Side-chain substitutions in a minibinder against a gammaproteobacterial protein-tyrosine-phosphatase

A loop tryptophan stands out in the site studied on this protein-tyrosine-phosphatase from Gammaproteobacteria, which was the target of an 80-residue helical minibinder. All structures and binding outcomes described here were computed, and none was measured.

Target sequence: MRILMVCLGNICRSPSAEGVLRHKLKQAGLVDKVFVDSAGIGGWHEGDTPDKRAQKVAKNRGYDISGLGARQIQPDDFSSFDVILGMDHNNIKALKQMPQGSAVIDLFLNYAHAERTEMVDPYYGDMQDFDQMFDLLEVGCDAIIQRLKGQL

Starting binder sequence: GEELSPEELEELLEELELEKAHLEYIGMLIEILRARLLQSIAAGEKEIAAMMEKEYRKMKKWHKKQVKRNRERMAAARAQ

Backbone model:
């Protein structure tokens, strides 16, 4: 199982989602069966590490995302991954305008079975917005782990 | 040694057209950000506006380069 997390710039939401899911996969003993990565709709942050505010909240919660580098999603990703998860409806729209492959495209919180709620971009917000983002990521990734256990 | 068959060339041109459409959509997102930036300036939200302007400049610069590259690649492919 290969999962790709996608947001607009790949510095806030998607690398945080990758880090949280990877950590929870390790705790569940699934790291050998499930691969997770992240990418951005655009490439203007290519090579950048995640936003420092995201890194700080992640570290305080026991996640290390400091080594991740931003990249733009590529056409090959649509066949290399089984599931591609956008963080908001704008991400989903952009993904569906690219050449399609075998990957299932869904909204992160919808795939998690939490609800059809978007994950708001915290980039223009404050530390509380980043804390709220991680609260949603943790609940969402817990639900994804349960879903994956039923499929593996 | 990158001479493409007629079929491969047609596939490349189709991919470049899809890329062009994708870049046009990103261009629309950039204009939405610009509108939000102007609203933040009008509201006196100086810190948020400064962050938006920095991001807007990065997105715009990147987008301009990608559009130029896409146009050049289409022209080169059509000339082959």
């Amino acid at each position: 199982m290969r999962i790709l997390m996608v947001c607009l710039g790949n510095i806030c939401r998607s690398p945080s989602a990758e880090g949280v899911l990877r950590h929870k996969l390790k705790q569940a003993g699934l790291v050998d069966k499930v691969f997770v990565d992240s990418a951005g709709i655009g490439g203007w942050h290519e090579g950048d590490t995640p936003d420092k505010r995201a890194q700080k909240v992640a570290k305080n919660r026991g996640y290390d995302i400091s080594g991740l580098g931003a990249r733009q999603i590529q056409p090959d990703d649509f066949s290399s991954f089984d599931v591609i998860l956008g963080m908001d409806h704008n991400n989903i729209k952009a993904l569906k305008q690219m050449p399609q492959g075998s990957a299932v495209i869904d909204l992160f919180l919808n795939y998690a079975h939490a609800e059809r709620t978007e994950m708001v971009d915290p980039y223009y917000g404050d530390m509380q917005d980043f804390d709220q983002m991680f609260d949603l990521l943790e609940v969402g990734c817990d639900a994804i782990i349960q879903r994956l256990k039923g499929q593996l | 040694g990158e001479e493409l068959s007629p079929e491969e060339l047609e596939e490349l041109l189709e991919e470049l057209e899809l890329e062009k459409a994708h870049l046009e959509y990103i261009g629309m997102l950039i204009e939405i950000l610009r509108a939000r930036l102007l609203q933040s300036i009008a509201a006196g939200e100086k810190e948020i506006a400064a962050m938006m302007e920095k991001e807007y400049r990065k997105m715009k610069k990147w987008h301009k380069k990608q559009v130029k590259r896409n146009r050049e690649r289409m022209a080169a492919a059509r000339a082959q």

In the starting model, the binder's second helix surrounded that tryptophan, Trp44, with Glu55, Lys58, Met59 and Trp62, and also reached target Tyr123 and Tyr124. The first helix lay against target Ile41, Tyr124 and the stretch from Asn90 to Pro99. Each mutant was made from the working design, meaning the best binder so far, and all substitutions were in the binder.

Tryptophan in place of Met52 was predicted to impair binding severely. This second-helix methionine had rested against target Tyr124, and the mutant could not be placed reliably on the target. The rigid indole may have been too bulky for a space that suited a flexible chain.

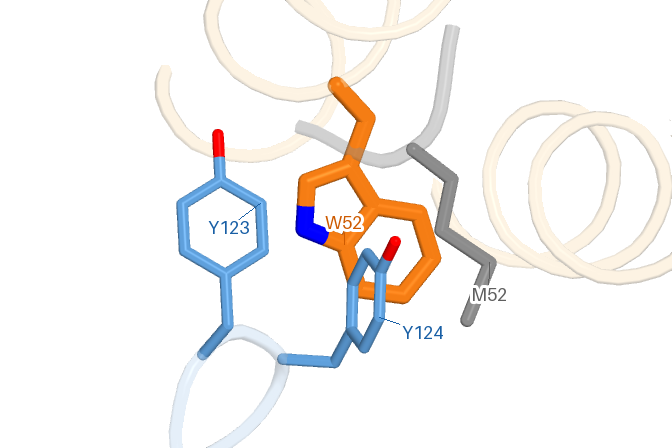
Tryptophan in place of Met52 near target Tyr123 and Tyr124, with the old side chain gray, the new one orange and target residues blue. Each close-up shows one of several predicted models, with close polar atoms joined by dashes; the description keeps to bonds found in a majority of the models.

Phenylalanine in place of Leu18, with glutamate in place of Tyr25, ranked far lower. On the first helix, Leu18 had touched target Pro99, while Tyr25 had lain across target Lys93, Ala94 and Gln97 and hydrogen-bonded to the Asn90 backbone. No dependable complex emerged, and neither substitution could be blamed alone.

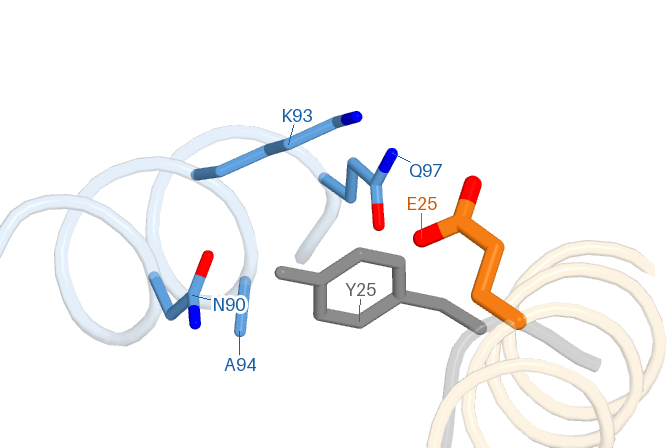
Glutamate in place of Tyr25, overlaid on the earlier pose beside target Asn90, Lys93, Ala94 and Gln97.

Predicted affinity increased with phenylalanine in place of His22. The histidine had contacted target Met98, whereas the phenyl ring reached both Met98 and Ile41, suggesting that a nonpolar ring better suited these hydrophobic neighbors. This mutant became the working design.

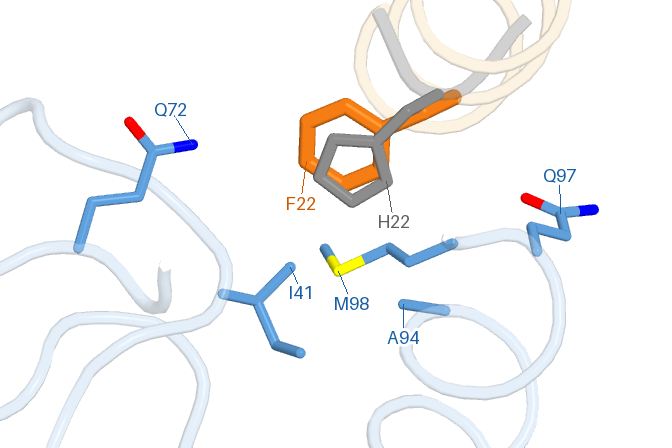
Phenylalanine in place of His22, with target Ile41, Ala94 and Met98.

Tyrosine in place of Phe22 and proline in place of Lys58 gave a poorer predicted binder. Tyr22 kept the ring's contacts and added hydrogen bonds to target Gln72 and the Ile41 backbone. Pro58, however, only grazed target Trp44 and lost the lysine's salt bridge to target Asp48, while binder Met51 and Trp62 also lost contacts. Proline may have distorted the second helix, although its effect was not isolated.

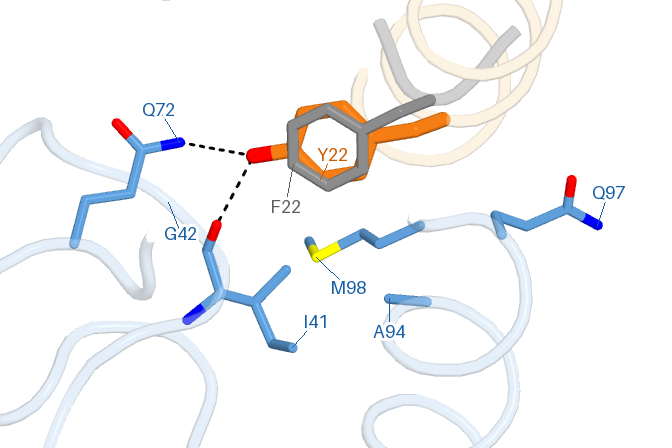
Tyrosine in place of Phe22, with target Ile41, Gln72 and Met98.

Asparagine in place of Tyr25, together with serine in place of Met59, was expected to reduce affinity greatly. Small polar groups replaced side chains that had covered the target's Lys93 helix and Trp44, respectively. Lost nonpolar contact was a possible cause, but the mutant's position was too uncertain to tell.

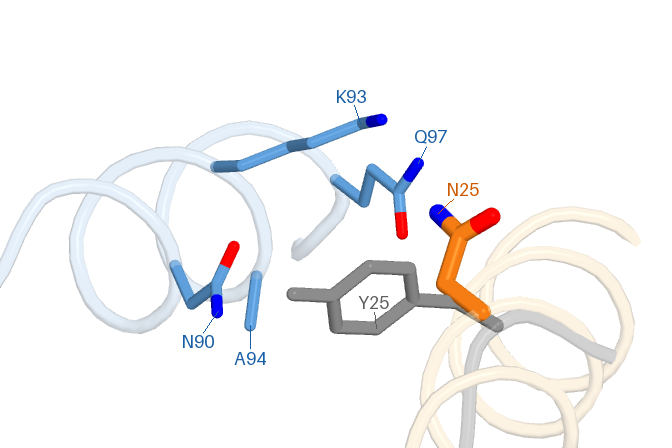
Asparagine in place of Tyr25, overlaid on the earlier pose near target Asn90, Lys93 and Gln97.

Valine in place of Tyr25, as a single substitution, ranked far lower. Valine has a shorter reach and cannot make the tyrosine's hydrogen bond to target Asn90. With the rest of the binder as it then stood, no convincing bound arrangement was found.

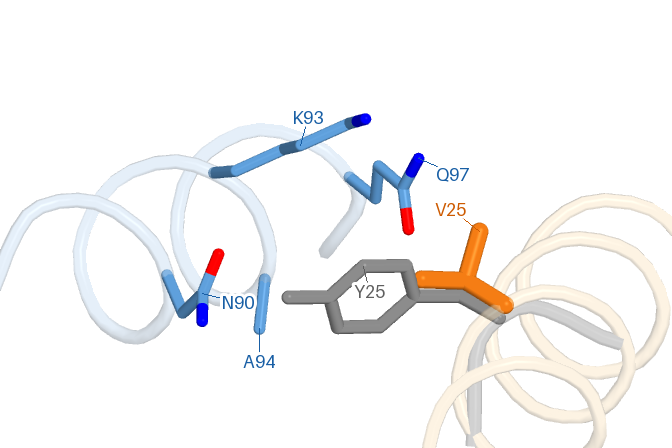
Valine in place of Tyr25, superimposed on the earlier pose with target Asn90, Lys93, Ala94 and Gln97.

Predicted affinity decreased sharply with phenylalanine in place of Tyr25 and lysine in place of Arg36. The first removed the hydroxyl that had bonded to target Asn90, and the second altered a first-helix residue that only brushed target Tyr124. Although both changes were conservative, the complex was not modelled reliably.

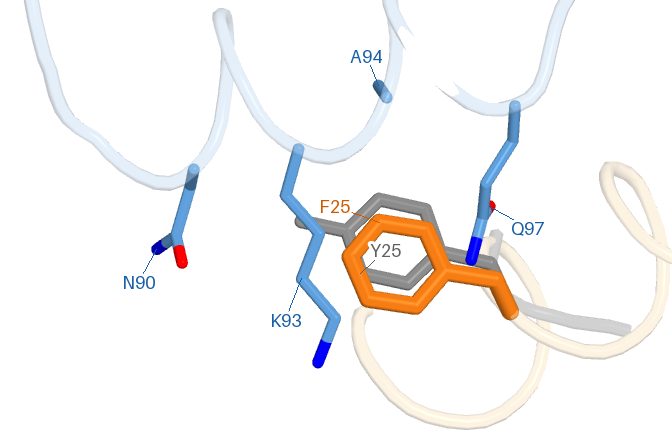
Phenylalanine in place of Tyr25, laid over the earlier pose beside target Asn90, Lys93 and Ala94.

A mutant with glutamine in place of Tyr25, tryptophan in place of Arg36, phenylalanine in place of Met52 and tyrosine in place of Met59 was a much poorer predicted binder. Its placement was unresolved. The new aromatic rings may have crowded target Tyr124 and Trp44, but their effects could not be separated from the change at binder position 25.

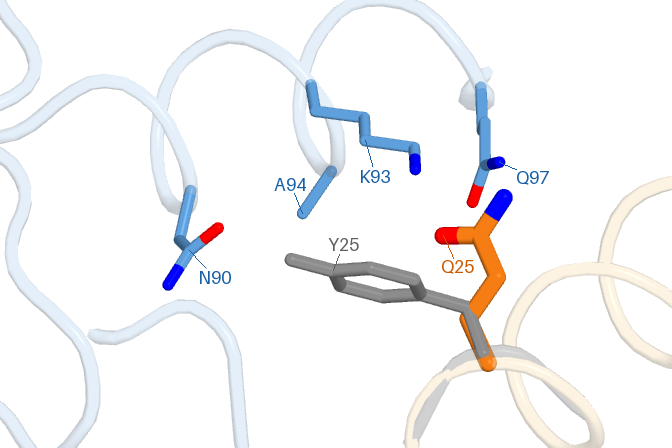
Glutamine in place of Tyr25, overlaid on the earlier pose with target Asn90, Lys93 and Gln97.

Aspartate in place of both Leu18 and Tyr25, phenylalanine in place of Leu29 and valine in place of Leu33 were together predicted to impair binding greatly. Asp25 formed a salt bridge with target Lys93 and a hydrogen bond with Gln97, and Phe29 settled against target Leu8. However, Asp18 and Val33 retained only faint contact with target Pro99 and Tyr124, respectively. The new interactions apparently did not repay the lost packing and the cost of drawing carboxylates out of water.

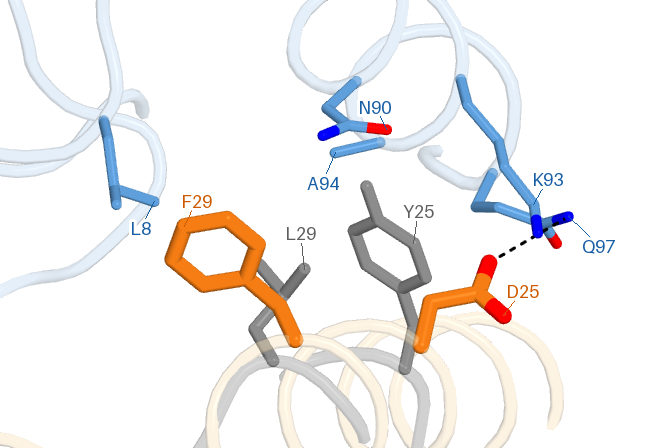
Aspartate in place of Tyr25 and phenylalanine in place of Leu29, with target Leu8, Lys93 and Gln97.

On its own, phenylalanine in place of Leu29 ranked far lower. This first-helix leucine had just reached target Leu8, and enlarging it left no trustworthy complex. A light contact evidently did not guarantee room for a ring.

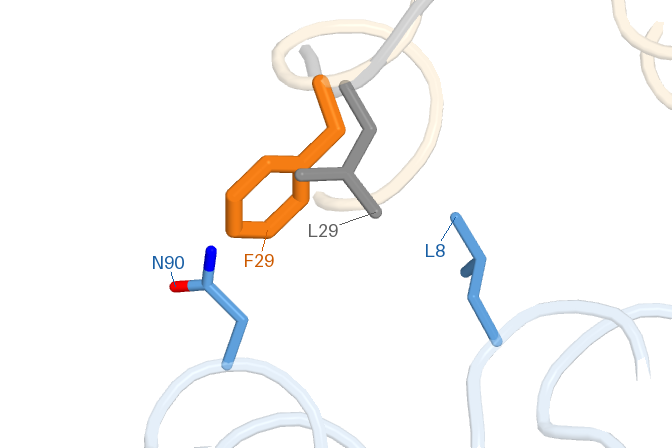
Phenylalanine in place of Leu29, superimposed on the earlier pose near target Leu8 and Asn90.

Phenylalanine in place of Ile26, with lysine in place of Met59, was expected to reduce affinity substantially. Ile26 had skimmed target Ile41 and Trp44, and Met59 had lain against Trp44. Either added bulk or a partly buried charge could explain why the mutant had no well-defined placement.

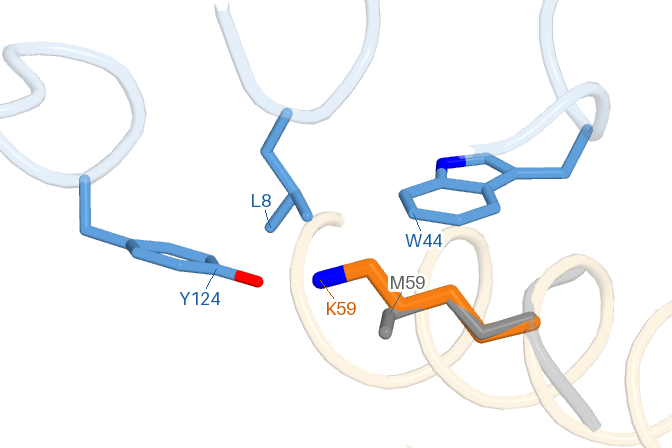
Lysine in place of Met59, with target Leu8, Trp44 and Tyr124.

Leucine in place of Lys58 and arginine in place of Lys68 produced a better predicted binder. Leu58 gave up the salt bridge to target Asp48 but stayed against Trp44, while binder position 68 made no lasting target contact before or after. A nonpolar, helix-favoring residue beside the indole was the likelier explanation, though it was not tested alone. Both substitutions were carried forward.

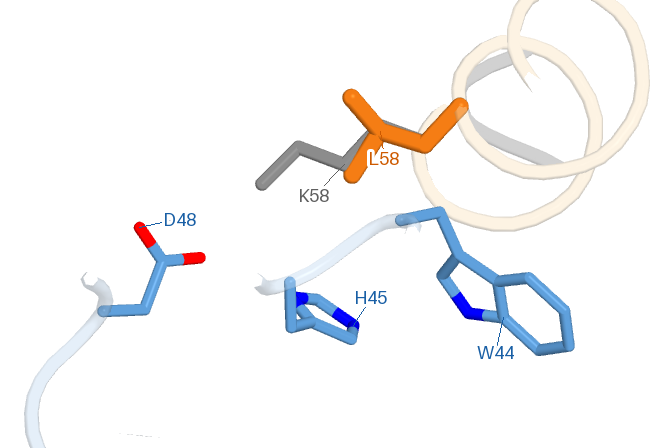
Leucine in place of Lys58, with target Trp44, His45 and Asp48.

Alanine in place of Leu18, combined with valine in place of Tyr25, was predicted to improve binding. Ala18 still touched target Pro99, and Val25 kept contact with target Lys93, Ala94 and Gln97 without the hydrogen bond to Asn90. Binder Phe22, Ile26 and Leu29 gained packing against target Ala94, Ile41 and Asn90, respectively, so shrinking both residues may have let the first helix sit closer. Valine alone had ranked far lower, which indicated that its effect depended on Ala18, on the intervening changes at positions 58 and 68, or on both. The pair entered the working design.

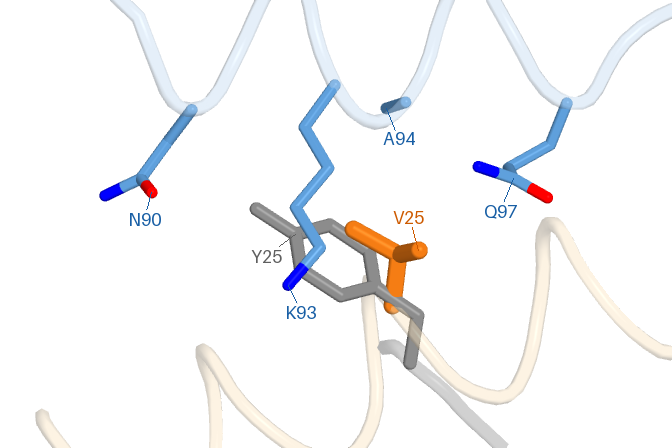
Valine in place of Tyr25, with target Asn90, Lys93, Ala94 and Gln97.

Alanine in place of Arg36, valine in place of Ile48, histidine in place of Met51 and aspartate in place of Glu55 caused a large decrease in predicted affinity. Glu55 had hydrogen-bonded to target Trp44, His45 and Tyr123, whereas the shorter Asp55 bonded to Tyr123 and Tyr124. Packing at binder position 51 shifted from target Tyr123 to Tyr124, and positions 36 and 48 lost their slight contact with Tyr124. Losing the link to the tryptophan loop was a plausible cause, though not an isolated one.

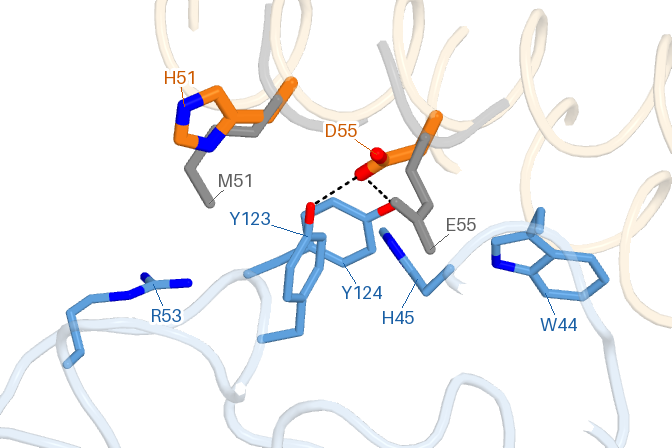
Aspartate in place of Glu55 and histidine in place of Met51, with target Trp44, His45, Tyr123 and Tyr124.

Glycine in place of Ala21, glutamine in place of Ile32, threonine in place of Ile48 and arginine in place of Lys60 were together expected to enhance affinity. Gly21 loosened contact with target Gln97, Gln32 came just within reach of target Asn90, Thr48 stayed at the fringe of target Tyr124, and Arg60 had no stable partner on the target. These contacts did not explain the gain. All four substitutions were retained.

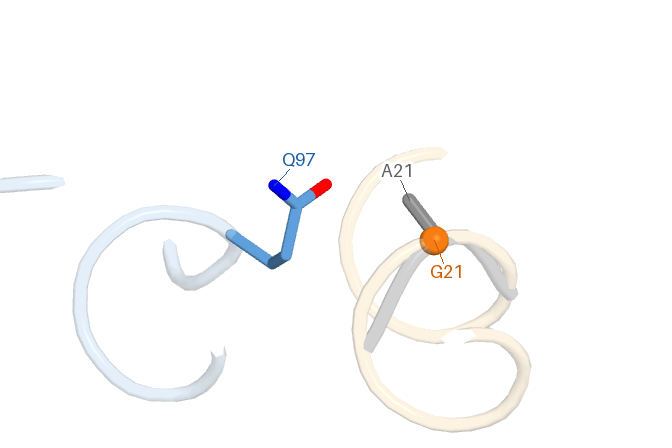
Glycine in place of Ala21, with target Gln97.

With alanine in place of Leu29 and isoleucine in place of Met59, the binder ranked far lower. Ala29 no longer reached target Asn90, although binder Gln32 gained a hydrogen bond to it, and Ile59 remained against target Trp44. A gap at position 29 or a poorer fit of the branched isoleucine could have been responsible.

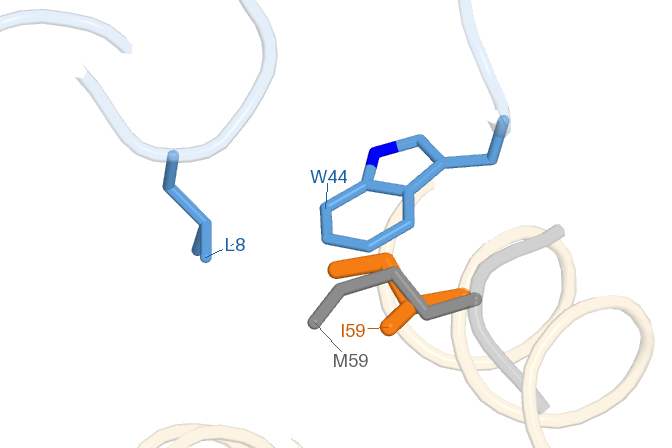
Isoleucine in place of Met59, with target Leu8 and Trp44.

Alanine in place of Glu10 left predicted affinity essentially unchanged. Neither side chain at this first-helix position made persistent contact with the target, and the substitution was not kept.

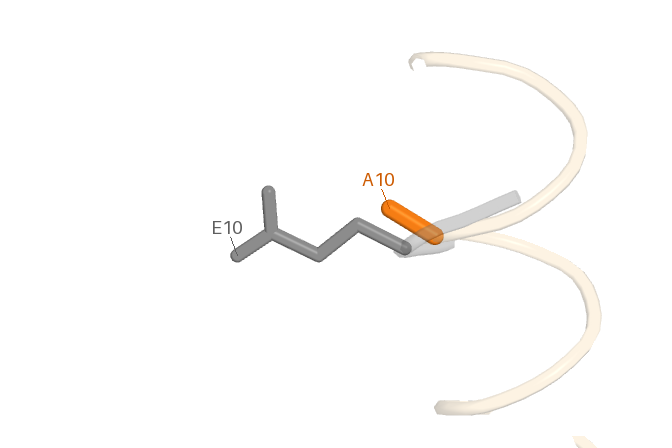
Alanine in place of Glu10, with no target residue near enough to be drawn.

The best design overall carried Ala18, Gly21, Phe22, Val25, Gln32, Thr48, Leu58, Arg60 and Arg68. It ranked far higher than the starting binder, and its interface was predicted with confidence.

Final binder sequence: GEELSPEELEELLEELEAEKGFLEVIGMLIEQLRARLLQSIAAGEKETAAMMEKEYRLMRKWHKKQVRRNRERMAAARAQ

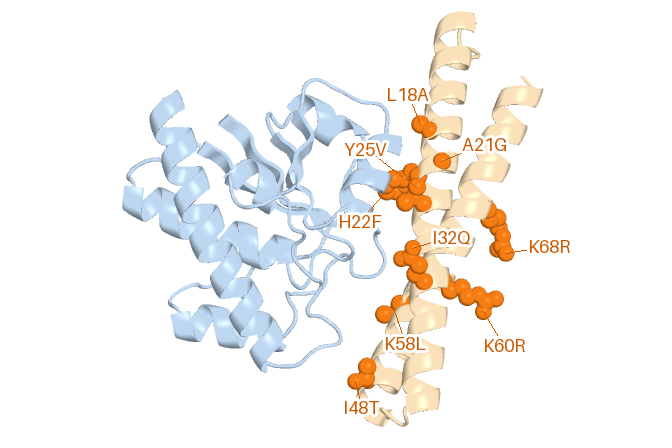
The final complex, with the target pale blue, the binder pale orange and side chains that differ from the start as orange spheres.

Overall, the predictions favored a largely nonpolar binder face with a polar anchor. On the second helix, Leu58, Met59 and Trp62 enclosed target Trp44, Met51 and Met52 met the target's tyrosine pair, and Glu55 had the length to link target Trp44, His45 and Tyr123. On the first helix, they favored a nonpolar ring at position 22 against target Ile41, Ala94 and Met98, and medium aliphatic residues at 26, 29 and 33. Small nonpolar residues at 18 and 25 were favored when introduced together, whereas every other mutant that replaced Tyr25 ranked far lower. The clearest things to avoid were tryptophan at 52 and phenylalanine at 29. Combined substitutions also argued, less directly, against proline at 58, acidic or amide side chains at 25, shorter residues at 29 or 55, and replacement of Met59.